# Nanobody replacements at the surface of a Dysgonomonas lipocalin

The nanobody (VHH) covers a patch of strands and loops on its target, a lipocalin family protein from Dysgonomonas. The patch mixes aliphatic side chains with acidic groups and exposed backbone. All structures and binding effects described here come from computation, and none has been measured in the laboratory.

Target sequence: MKNISLLLLIPFFMLLSCSDDNSESPDNTNPVLNLTNEQIAGTYTLSRATDRNDNPINLGCDLSKITYEFKADGSALHKRCSQDYNDHTWKRDKDKITIYGDGIMGDGQNYKLQINSTNKNIELVLVSSTEIVIYSRN

Starting nanobody: QVQLQESGGGLVQPGGSLRLSCAASGSISSAKALGWYRQAPGKQRELVAAISRGGSTKYADSVKGRFTISRDNAKNTVYLQMNSLKPEDTAVYYCTAQYGPSYLDYWGQGTQVTVSS

In silico complex, binder last:
Amino acid sequence: MKNISLLLLIPFFMLLSCSDDNSESPDNTNPVLNLTNEQIAGTYTLSRATDRNDNPINLGCDLSKITYEFKADGSALHKRCSQDYNDHTWKRDKDKITIYGDGIMGDGQNYKLQINSTNKNIELVLVSSTEIVIYSRN
Amino acid sequence: QVQLQESGGGLVQPGGSLRLSCAASGSISSAKALGWYRQAPGKQRELVAAISRGGSTKYADSVKGRFTISRDNAKNTVYLQMNSLKPEDTAVYYCTAQYGPSYLDYWGQGTQVTVSS
């Protein structure tokens, strides 16, 4: 019996699929859009760095020593091998994360935010014509 | 993979000059950026100078007017000319090259620069 003025409806079981909130499934195909910045915050560890032929990129240290710790306020700590950098920042726009602090010319780097379908980890993914880079948080 | 090898470091008096060289084992013409970092004992590594593929340059404030970065693509070499050296310039200097958008880049082993009377 809800208003019909909104649609046109008929009686009852009606919260049938055309209500404006049949949105219980609108864009559920990208679950990262429901994450808050507090839920995104945390420590992301490099889990893959390869060229497009799956050859490892030479990092000079083990992948586990390369991390970003995102804080909900948009600041970040970057660890790279034995060095710590506290001057990084991150911003989010939907499923895009931009990290500042690594580009030696001052550029930000974009990553796609996603949830790995197998292990449910939150991931930052960069796929370019030259390389594939993934950071993972459990 | 590209390997980088620095040379030209050493001991120099205040006010003196050094030229650092960084030889790459492969082409540098396609690198998005080339740079020099330095690290003094107990300090974080800091960017000293950078040059983009298009020739734009960037310098730390502490070295502007005294240091000049340049590149020679035909020799696969990047240079850092360091003039009017001060004791505060004492550090290990590292060459780096950024080829991918990931900024997962190549680094040399470093060369020591010591400015002391």
């Amino acid at each position: 019996m809800k208003n019909i003025s909104l649609l046109l409806l008929i009686p009852f079981f009606m919260l049938l699929s055309c209500s404006d909130d049949n949105s219980e499934s609108p864009d559920n195909t990208n679950p990262v859009l429901n994450l808050t910045n507090e839920q995104i915050a945390g420590t992301y560890t490099l889990s893959r760095a390869t060229d497009r032929n799956d050859n490892p990129i030479n990092l000079g240290c083990d992948l586990s020593k390369i991390t970003y710790e995102f804080k909900a306020d948009g600041s970040a700590l970057h660890k790279r091998c034995s060095q710590d950098y506290n001057d990084h920042t991150w911003k989010r726009d939907k499923d895009k994360i931009t990290i500042y602090g690594d580009g030696i010319m001052g550029d930000g780097q974009n990553y796609k935010l996603q949830i790995n379908s197998t292990n449910k980890n939150i991931e930052l993914v960069l796929v370019s014509s030259t390389e594939i880079v993934i950071y993972s948080r459990n | 993979q590209v390997q980088l090898q620095e040379s030209g470091g050493g001991l120099v008096q205040p006010g003196g000059s050094l030229r650092l060289s960084c030889a790459a084992s492969g082409s540098i013409s396609s690198a998005k950026a080339l740079g020099w970092y330095r690290q003094a004992p107990g300090k974080q590594r800091e960017l000293v100078a950078a040059i983009s593929r298009g020739g734009s340059t960037k310098y730390a404030d502490s070295v502007k007017g005294r240091f000049t970065i340049s590149r020679d693509n035909a020799k696969n070499t990047v240079y850092l000319q360091m003039n009017s050296l001060k004791p505060e310039d004492t550090a290990v200097y590292y060459c780096t090259a950024q080829y991918g958008p990931s900024y997962l880049d190549y680094w040399g082993q470093g060369t020591q620069v010591t400015v002391s009377s």

Numbering is sequential along each chain and follows no antibody scheme. Initially, binder A33, Y37, L47, A50, S52 and K58 gather around target I104 and M105, while CDR3 reaches target L59, Q109, E131 and V133. Each step alters the parent, meaning the best design so far, and is compared with it.

## Step 1: A33L/S102R/L104Y

A33L/S102R/L104Y is predicted to impair binding severely, and the parent stays. In the parent, binder A33 rests on target I104 and M105, binder S102 hydrogen-bonds to target E131, and binder L104 lies against target L46, L59 and V133. All three replacements add bulk, so crowding is plausible, but the variant has no reliable pose to inspect.

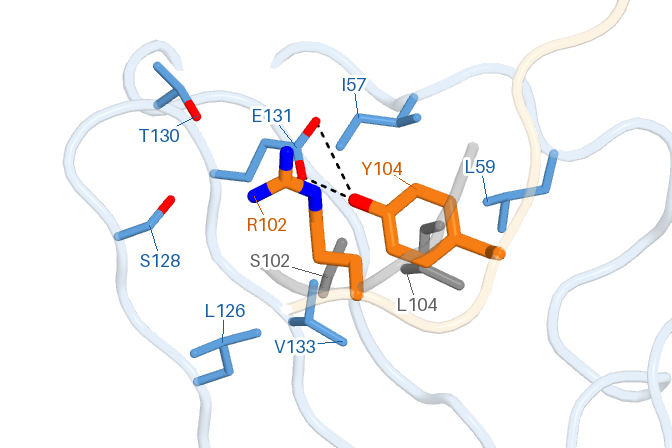
L104Y and S102R near target L59, E131 and V133, with old side chains gray, new ones orange and target residues blue. Here and below, any dashes link polar atoms that lie close in one sampled model; the text goes by what most predictions agree on, which may be fewer bonds.

## Step 2: Q98R/Y103W/D105L

Q98R/Y103W/D105L is predicted to improve binding greatly and becomes the parent. Binder position 98 gives up hydrogen bonds to the backbone of target D102 and I104, and only grazes target M105. Binder W103 keeps the tyrosine's contact with target Q109 but exchanges D102 and G103 for H88, Y100 and G101. At binder position 105, a faint contact with target R80 gives way to faint ones with I57, N58 and L59.

The pose shifts: binder Y37 and L47 leave target I104, and framework W107 forms backbone hydrogen bonds with target N58. The broader indole and the new backbone pairing may both help, although no single replacement can be credited.

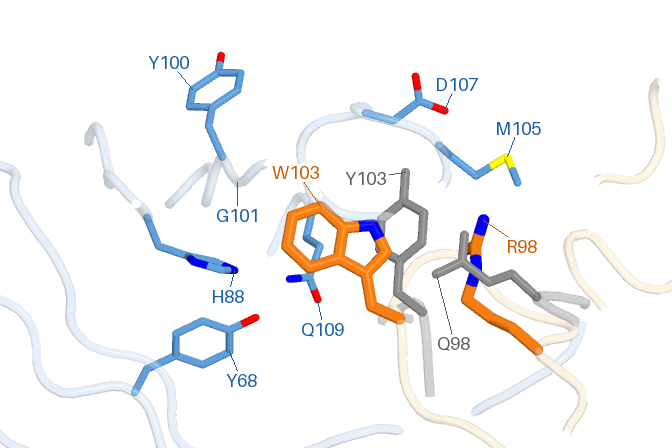
Y103W and Q98R with target H88, Y100, G101, M105 and Q109.

## Step 3: R98G/Y106N

With R98G/Y106N, predicted binding is impaired, and the pair is dropped. Binder G98 loses the arginine's light touch on target M105. Binder N106 hydrogen-bonds to the backbone of target N58 but abandons the tyrosine's packing on I57. Binder W103 also leaves target Y100 and G101. The new polar contacts apparently do not compensate.

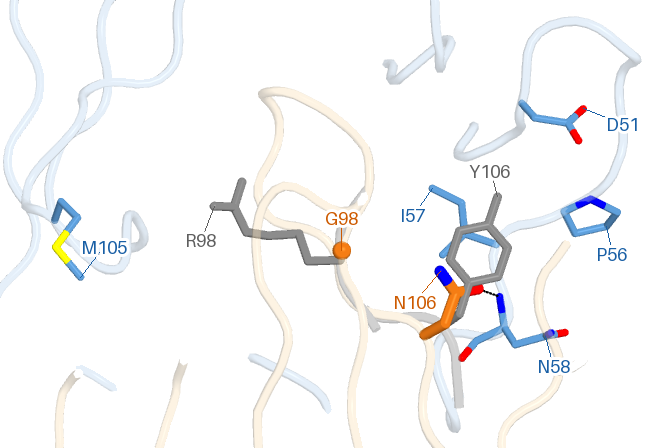
Y106N and R98G with target I57, N58 and M105.

## Step 4: S52A/P101S

S52A/P101S is predicted to impair binding sharply, leaving the parent unchanged. In CDR2, A52 loses the serine's contact with target M105. Binder S101 makes a backbone hydrogen bond to target E131, whereas the proline packs against target L126, S128 and E131. Proline may supply both a nonpolar surface and loop rigidity, though its contribution is not isolated.

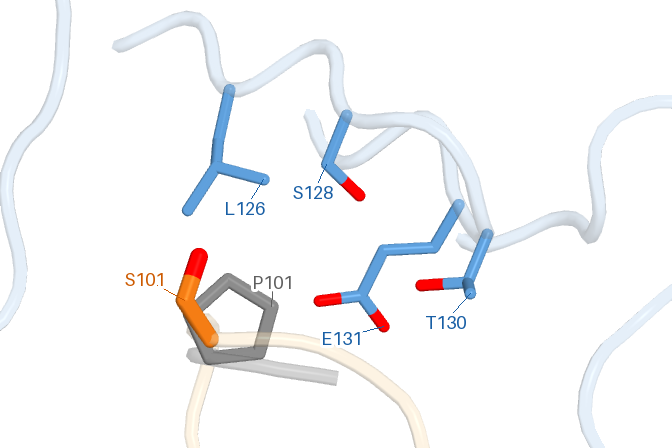
P101S beside target L126, S128 and E131.

## Step 5: P101D/Y106D

A large impairment of binding is predicted for P101D/Y106D, which is not kept. Binder D101 hydrogen-bonds to target S128 and, through backbone, to E131, but loses L126. Binder D106 lets go of target I57 without finding a stable partner. The pose shifts, undoing the backbone pairing of binder W107 with target N58. Added negative charge near target E131 may compound the lost packing.

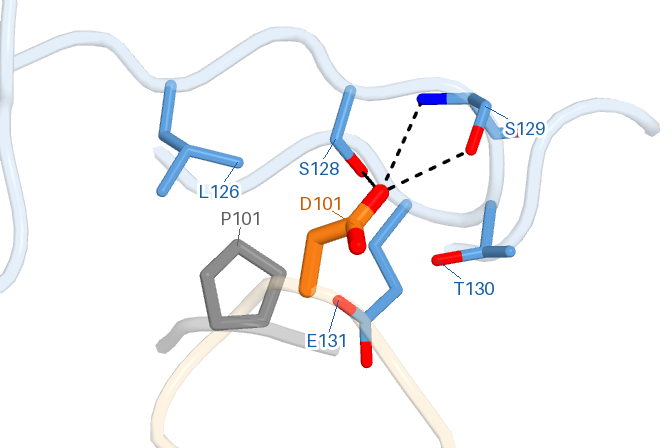
P101D beside target L126, S128, T130 and E131.

## Step 6: K32N/L104F

K32N/L104F is expected to impair binding heavily and is discarded. No dependable pose emerges. In the parent, binder K32 only brushes target M105, while binder L104 sits against target L46, L59 and V133. Together with step 1, this suggests that the aliphatic patch accommodates leucine better than an aromatic ring, although neither ring is tested alone.

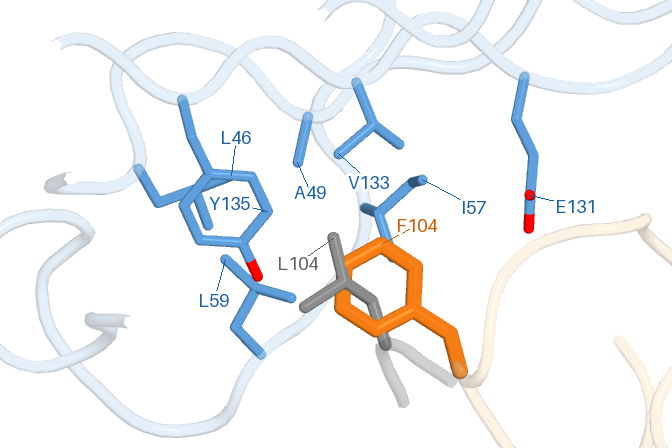
L104F with target L46, L59, V133 and Y135.

## Step 7: R98Q/P101G/W103F

The parent also stands against R98Q/P101G/W103F, which is predicted to impair binding greatly. Binder Q98 regains a hydrogen bond to the backbone of target I104. Binder G101 reduces the proline's packing to glancing contacts, and binder F103 leaves target H88, Y100 and G101 for D102 and Y111, retaining Q109. The shifted pose loses the hydrogen bonds between binder W107 and target N58, perhaps because CDR3 is looser.

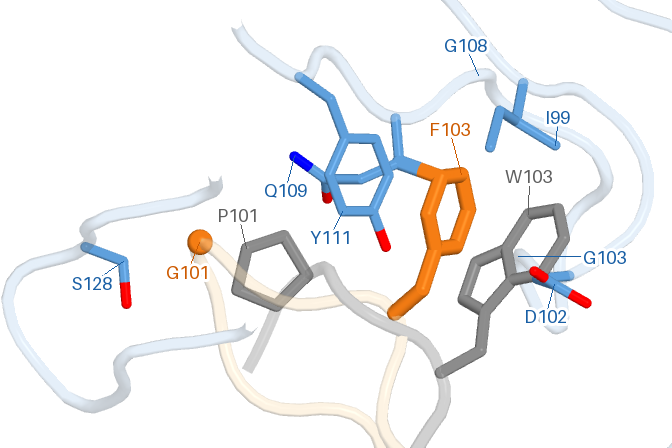
W103F and P101G with target D102, Q109, Y111 and S128.

## Step 8: A33L/G100D/Y106L

For A33L/G100D/Y106L, modelled binding is badly impaired, so the parent remains. The variant cannot be placed with confidence. In the parent, binder A33 skims target I104 and M105, binder G100 skims target T130 and E131, and binder Y106 packs on target I57. Aspartate at position 100 could repel target E131 or restrict a turn that needs glycine.

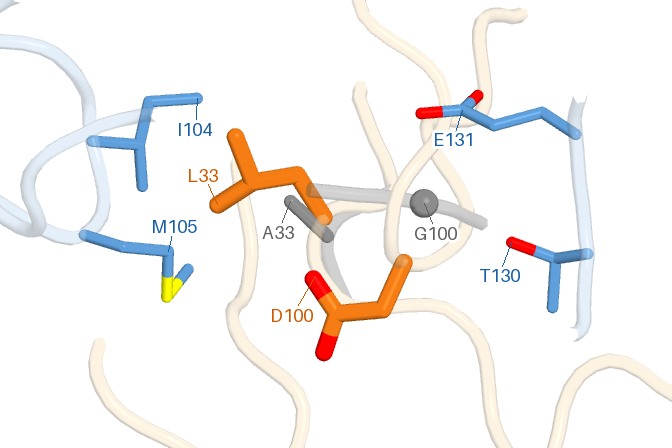
A33L and G100D, laid onto the parent's pose, near target I104, M105, T130 and E131.

## Step 9: L105I/Y106V

L105I/Y106V is predicted to impair binding strongly and is set aside without a credible pose. The parent's L105 lightly touches target I57, N58 and L59, and its Y106 rests on I57. Both replacements remain hydrophobic, but adjacent β-branched residues may distort the loop, and valine has less reach than tyrosine.

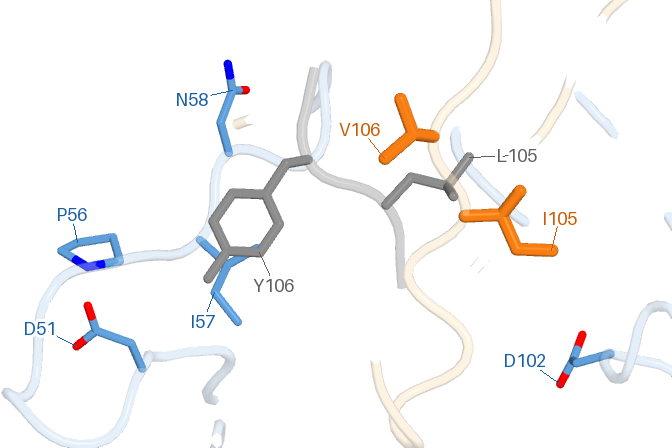
L105I and Y106V near target P56, I57 and N58.

## Step 10: R98M/Y106L

Predicted binding is impaired by R98M/Y106L, and neither replacement carries forward. Binder M98 makes no lasting contact, and binder S52 also leaves target M105. Binder L106 packs against target N58 instead of I57, as asparagine does in step 3. A pose survives here, so Y106L alone probably does not explain its disappearance in step 8.

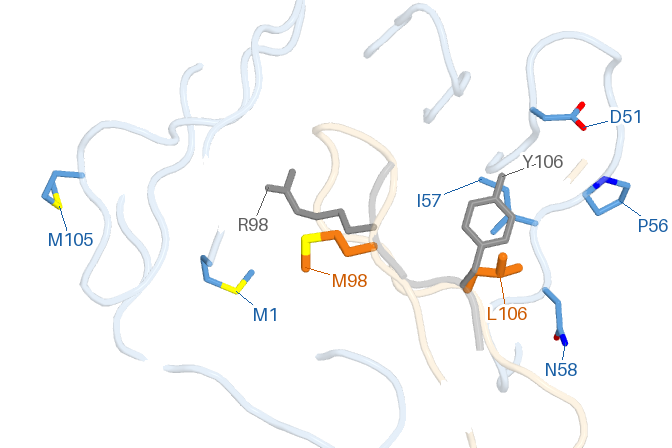
Y106L and R98M with target I57, N58 and M105.

## Step 11: R53S/Y99W

R53S/Y99W is predicted to improve binding and becomes the new parent. Binder position 53 has no stable target contact before or after, and position 99 merely trades a faint contact with target T130 for one with E131. These contacts do not explain the gain.

The effect may be indirect, since the pose shifts. Binder R45 meets target G60, and binder R98 forms a salt bridge with target D102, despite approaching the positively charged target R80. Binder Y106 now also hydrogen-bonds to target E131. Some packing is lost, including that of binder S52 on target M105 and binder W103 on target Y100.

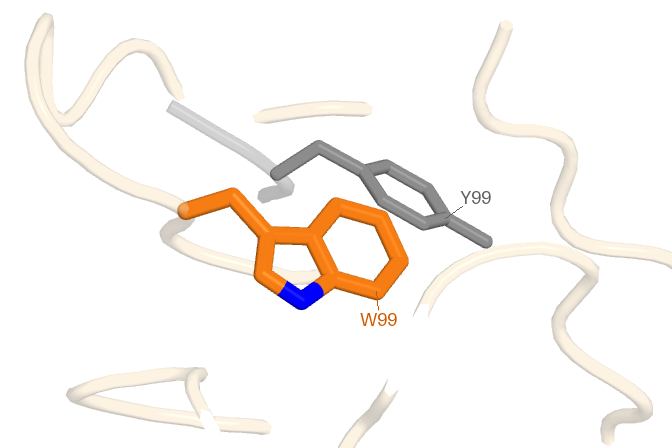
Y99W, with no target residue close enough to be drawn.

## Step 12: G100N/Y106A

G100N/Y106A is predicted to impair binding markedly, so the parent from step 11 stays. No trustworthy pose is found. Binder A106 can reproduce neither the ring's packing on target I57 nor the hydroxyl's bond to target E131. Asparagine at binder position 100, beside target T130 and E131, is neutral, so any difficulty shared with step 8 would more likely concern space or backbone geometry than charge.

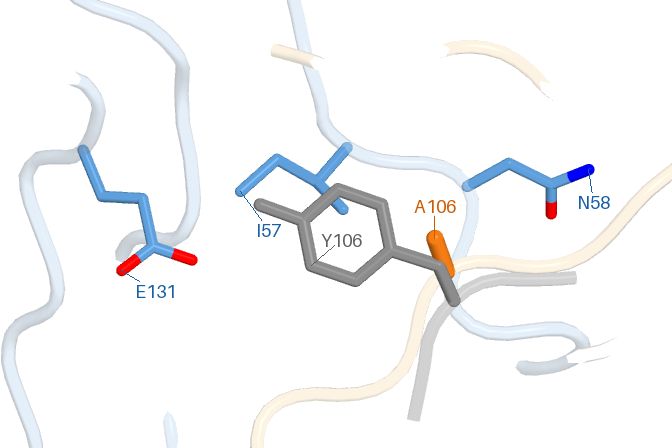
Y106A, laid onto the parent's pose, near target I57, N58 and E131.

## Step 13: L105F/Y106K

A severe impairment of binding is expected from L105F/Y106K, which is not retained. Its placement is again uncertain. Binder F105 adds bulk where leucine just reaches target N58, L59 and R80. Binder K106 could in principle pair with target E131, but it lacks the ring that rests on target I57.

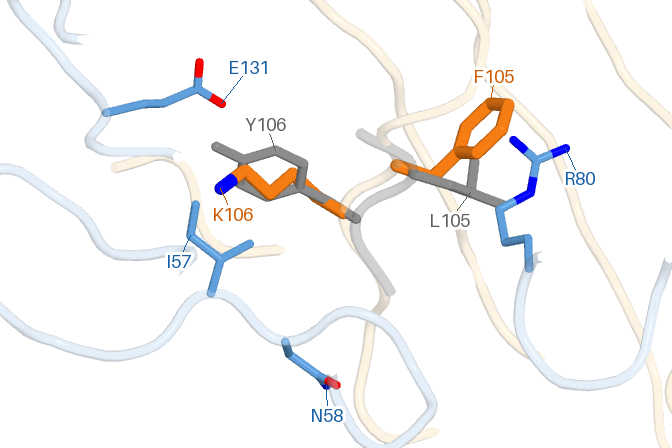
L105F and Y106K, laid onto the parent's pose, near target I57, N58, R80 and E131.

## Step 14: R98Q/S102P/L105W

R98Q/S102P/L105W is predicted to impair binding greatly, and the parent is kept. The nanobody adopts a different pose. Binder Q98 exchanges the salt bridge for hydrogen bonds to the backbone of target D102 and I104, and binder W105 moves to the same loop. Binder P102 packs on target Q109 and loses serine's bonds to E131, consistent with proline having neither a hydroxyl nor a backbone NH.

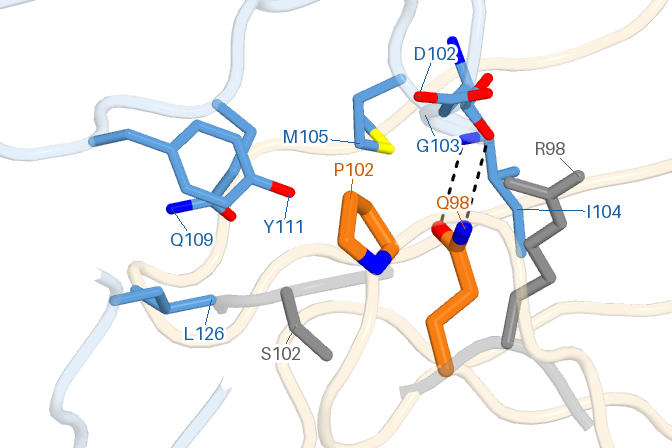
S102P and R98Q with target D102, I104, M105 and Q109.

## Step 15: W99T/P101Y/Y106V

With W99T/P101Y/Y106V, binding is predicted to be heavily impaired, and the variant is dropped. It yields no convincing pose. The replacements remove binder W99 from near target E131, binder P101 from target L126 and S128, and binder Y106 from target I57 and E131. Their separate effects cannot be resolved.

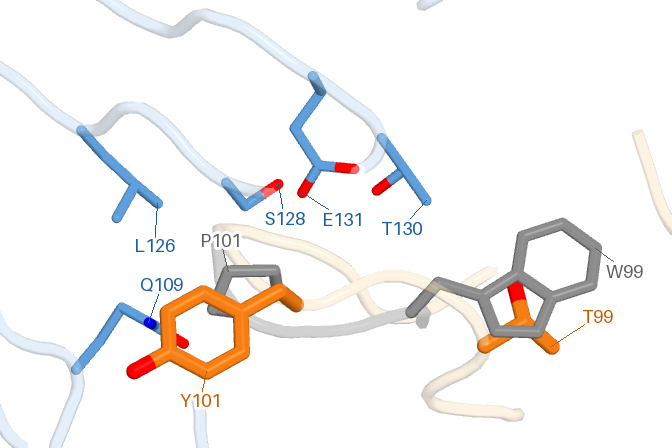
P101Y and W99T near target L126, S128, T130 and E131.

## The resulting design

The best design comes from step 11 and carries R53S/Q98R/Y99W/Y103W/D105L. It is predicted to improve binding greatly over the start, and its interface is modelled with confidence.

Final nanobody: QVQLQESGGGLVQPGGSLRLSCAASGSISSAKALGWYRQAPGKQRELVAAISSGGSTKYADSVKGRFTISRDNAKNTVYLQMNSLKPEDTAVYYCTARWGPSWLLYWGQGTQVTVSS

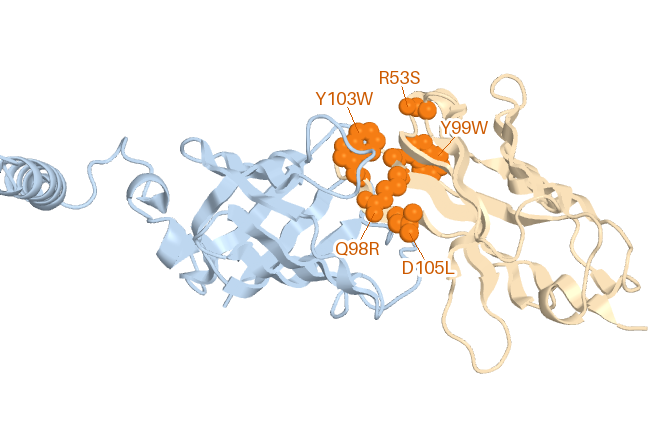
The whole final complex, with the target pale blue, the binder pale orange and side chains that differ from the start as orange spheres.

## What the predictions favor

The predictions favor an interface carried by CDR3 and nearby framework, although every preference is inferred from combined replacements. Nonpolar packing comes from binder P101 on target L126 and S128, binder W103 on target M105 and Q109, and binder L104 on target L59 and V133. Binder Y106 offers a ring to target I57 and a hydrogen bond to target E131, which also engages the small, polar binder S102. Binder R98 supplies positive charge to target D102. Framework W107 and R45 hold the target's N58–G60 stretch, partly through its backbone.

Glycine at binder position 100 and leucine at 105 are worth keeping despite their faint contacts, as is the S53/W99 pair. Changes to avoid in the binder include aromatic rings at 104, leucine at 33, acidic residues near target E131, and the loss of P101, S102 or Y106. In these models, new hydrogen bonds do not make up for giving up the packing of P101 or Y106.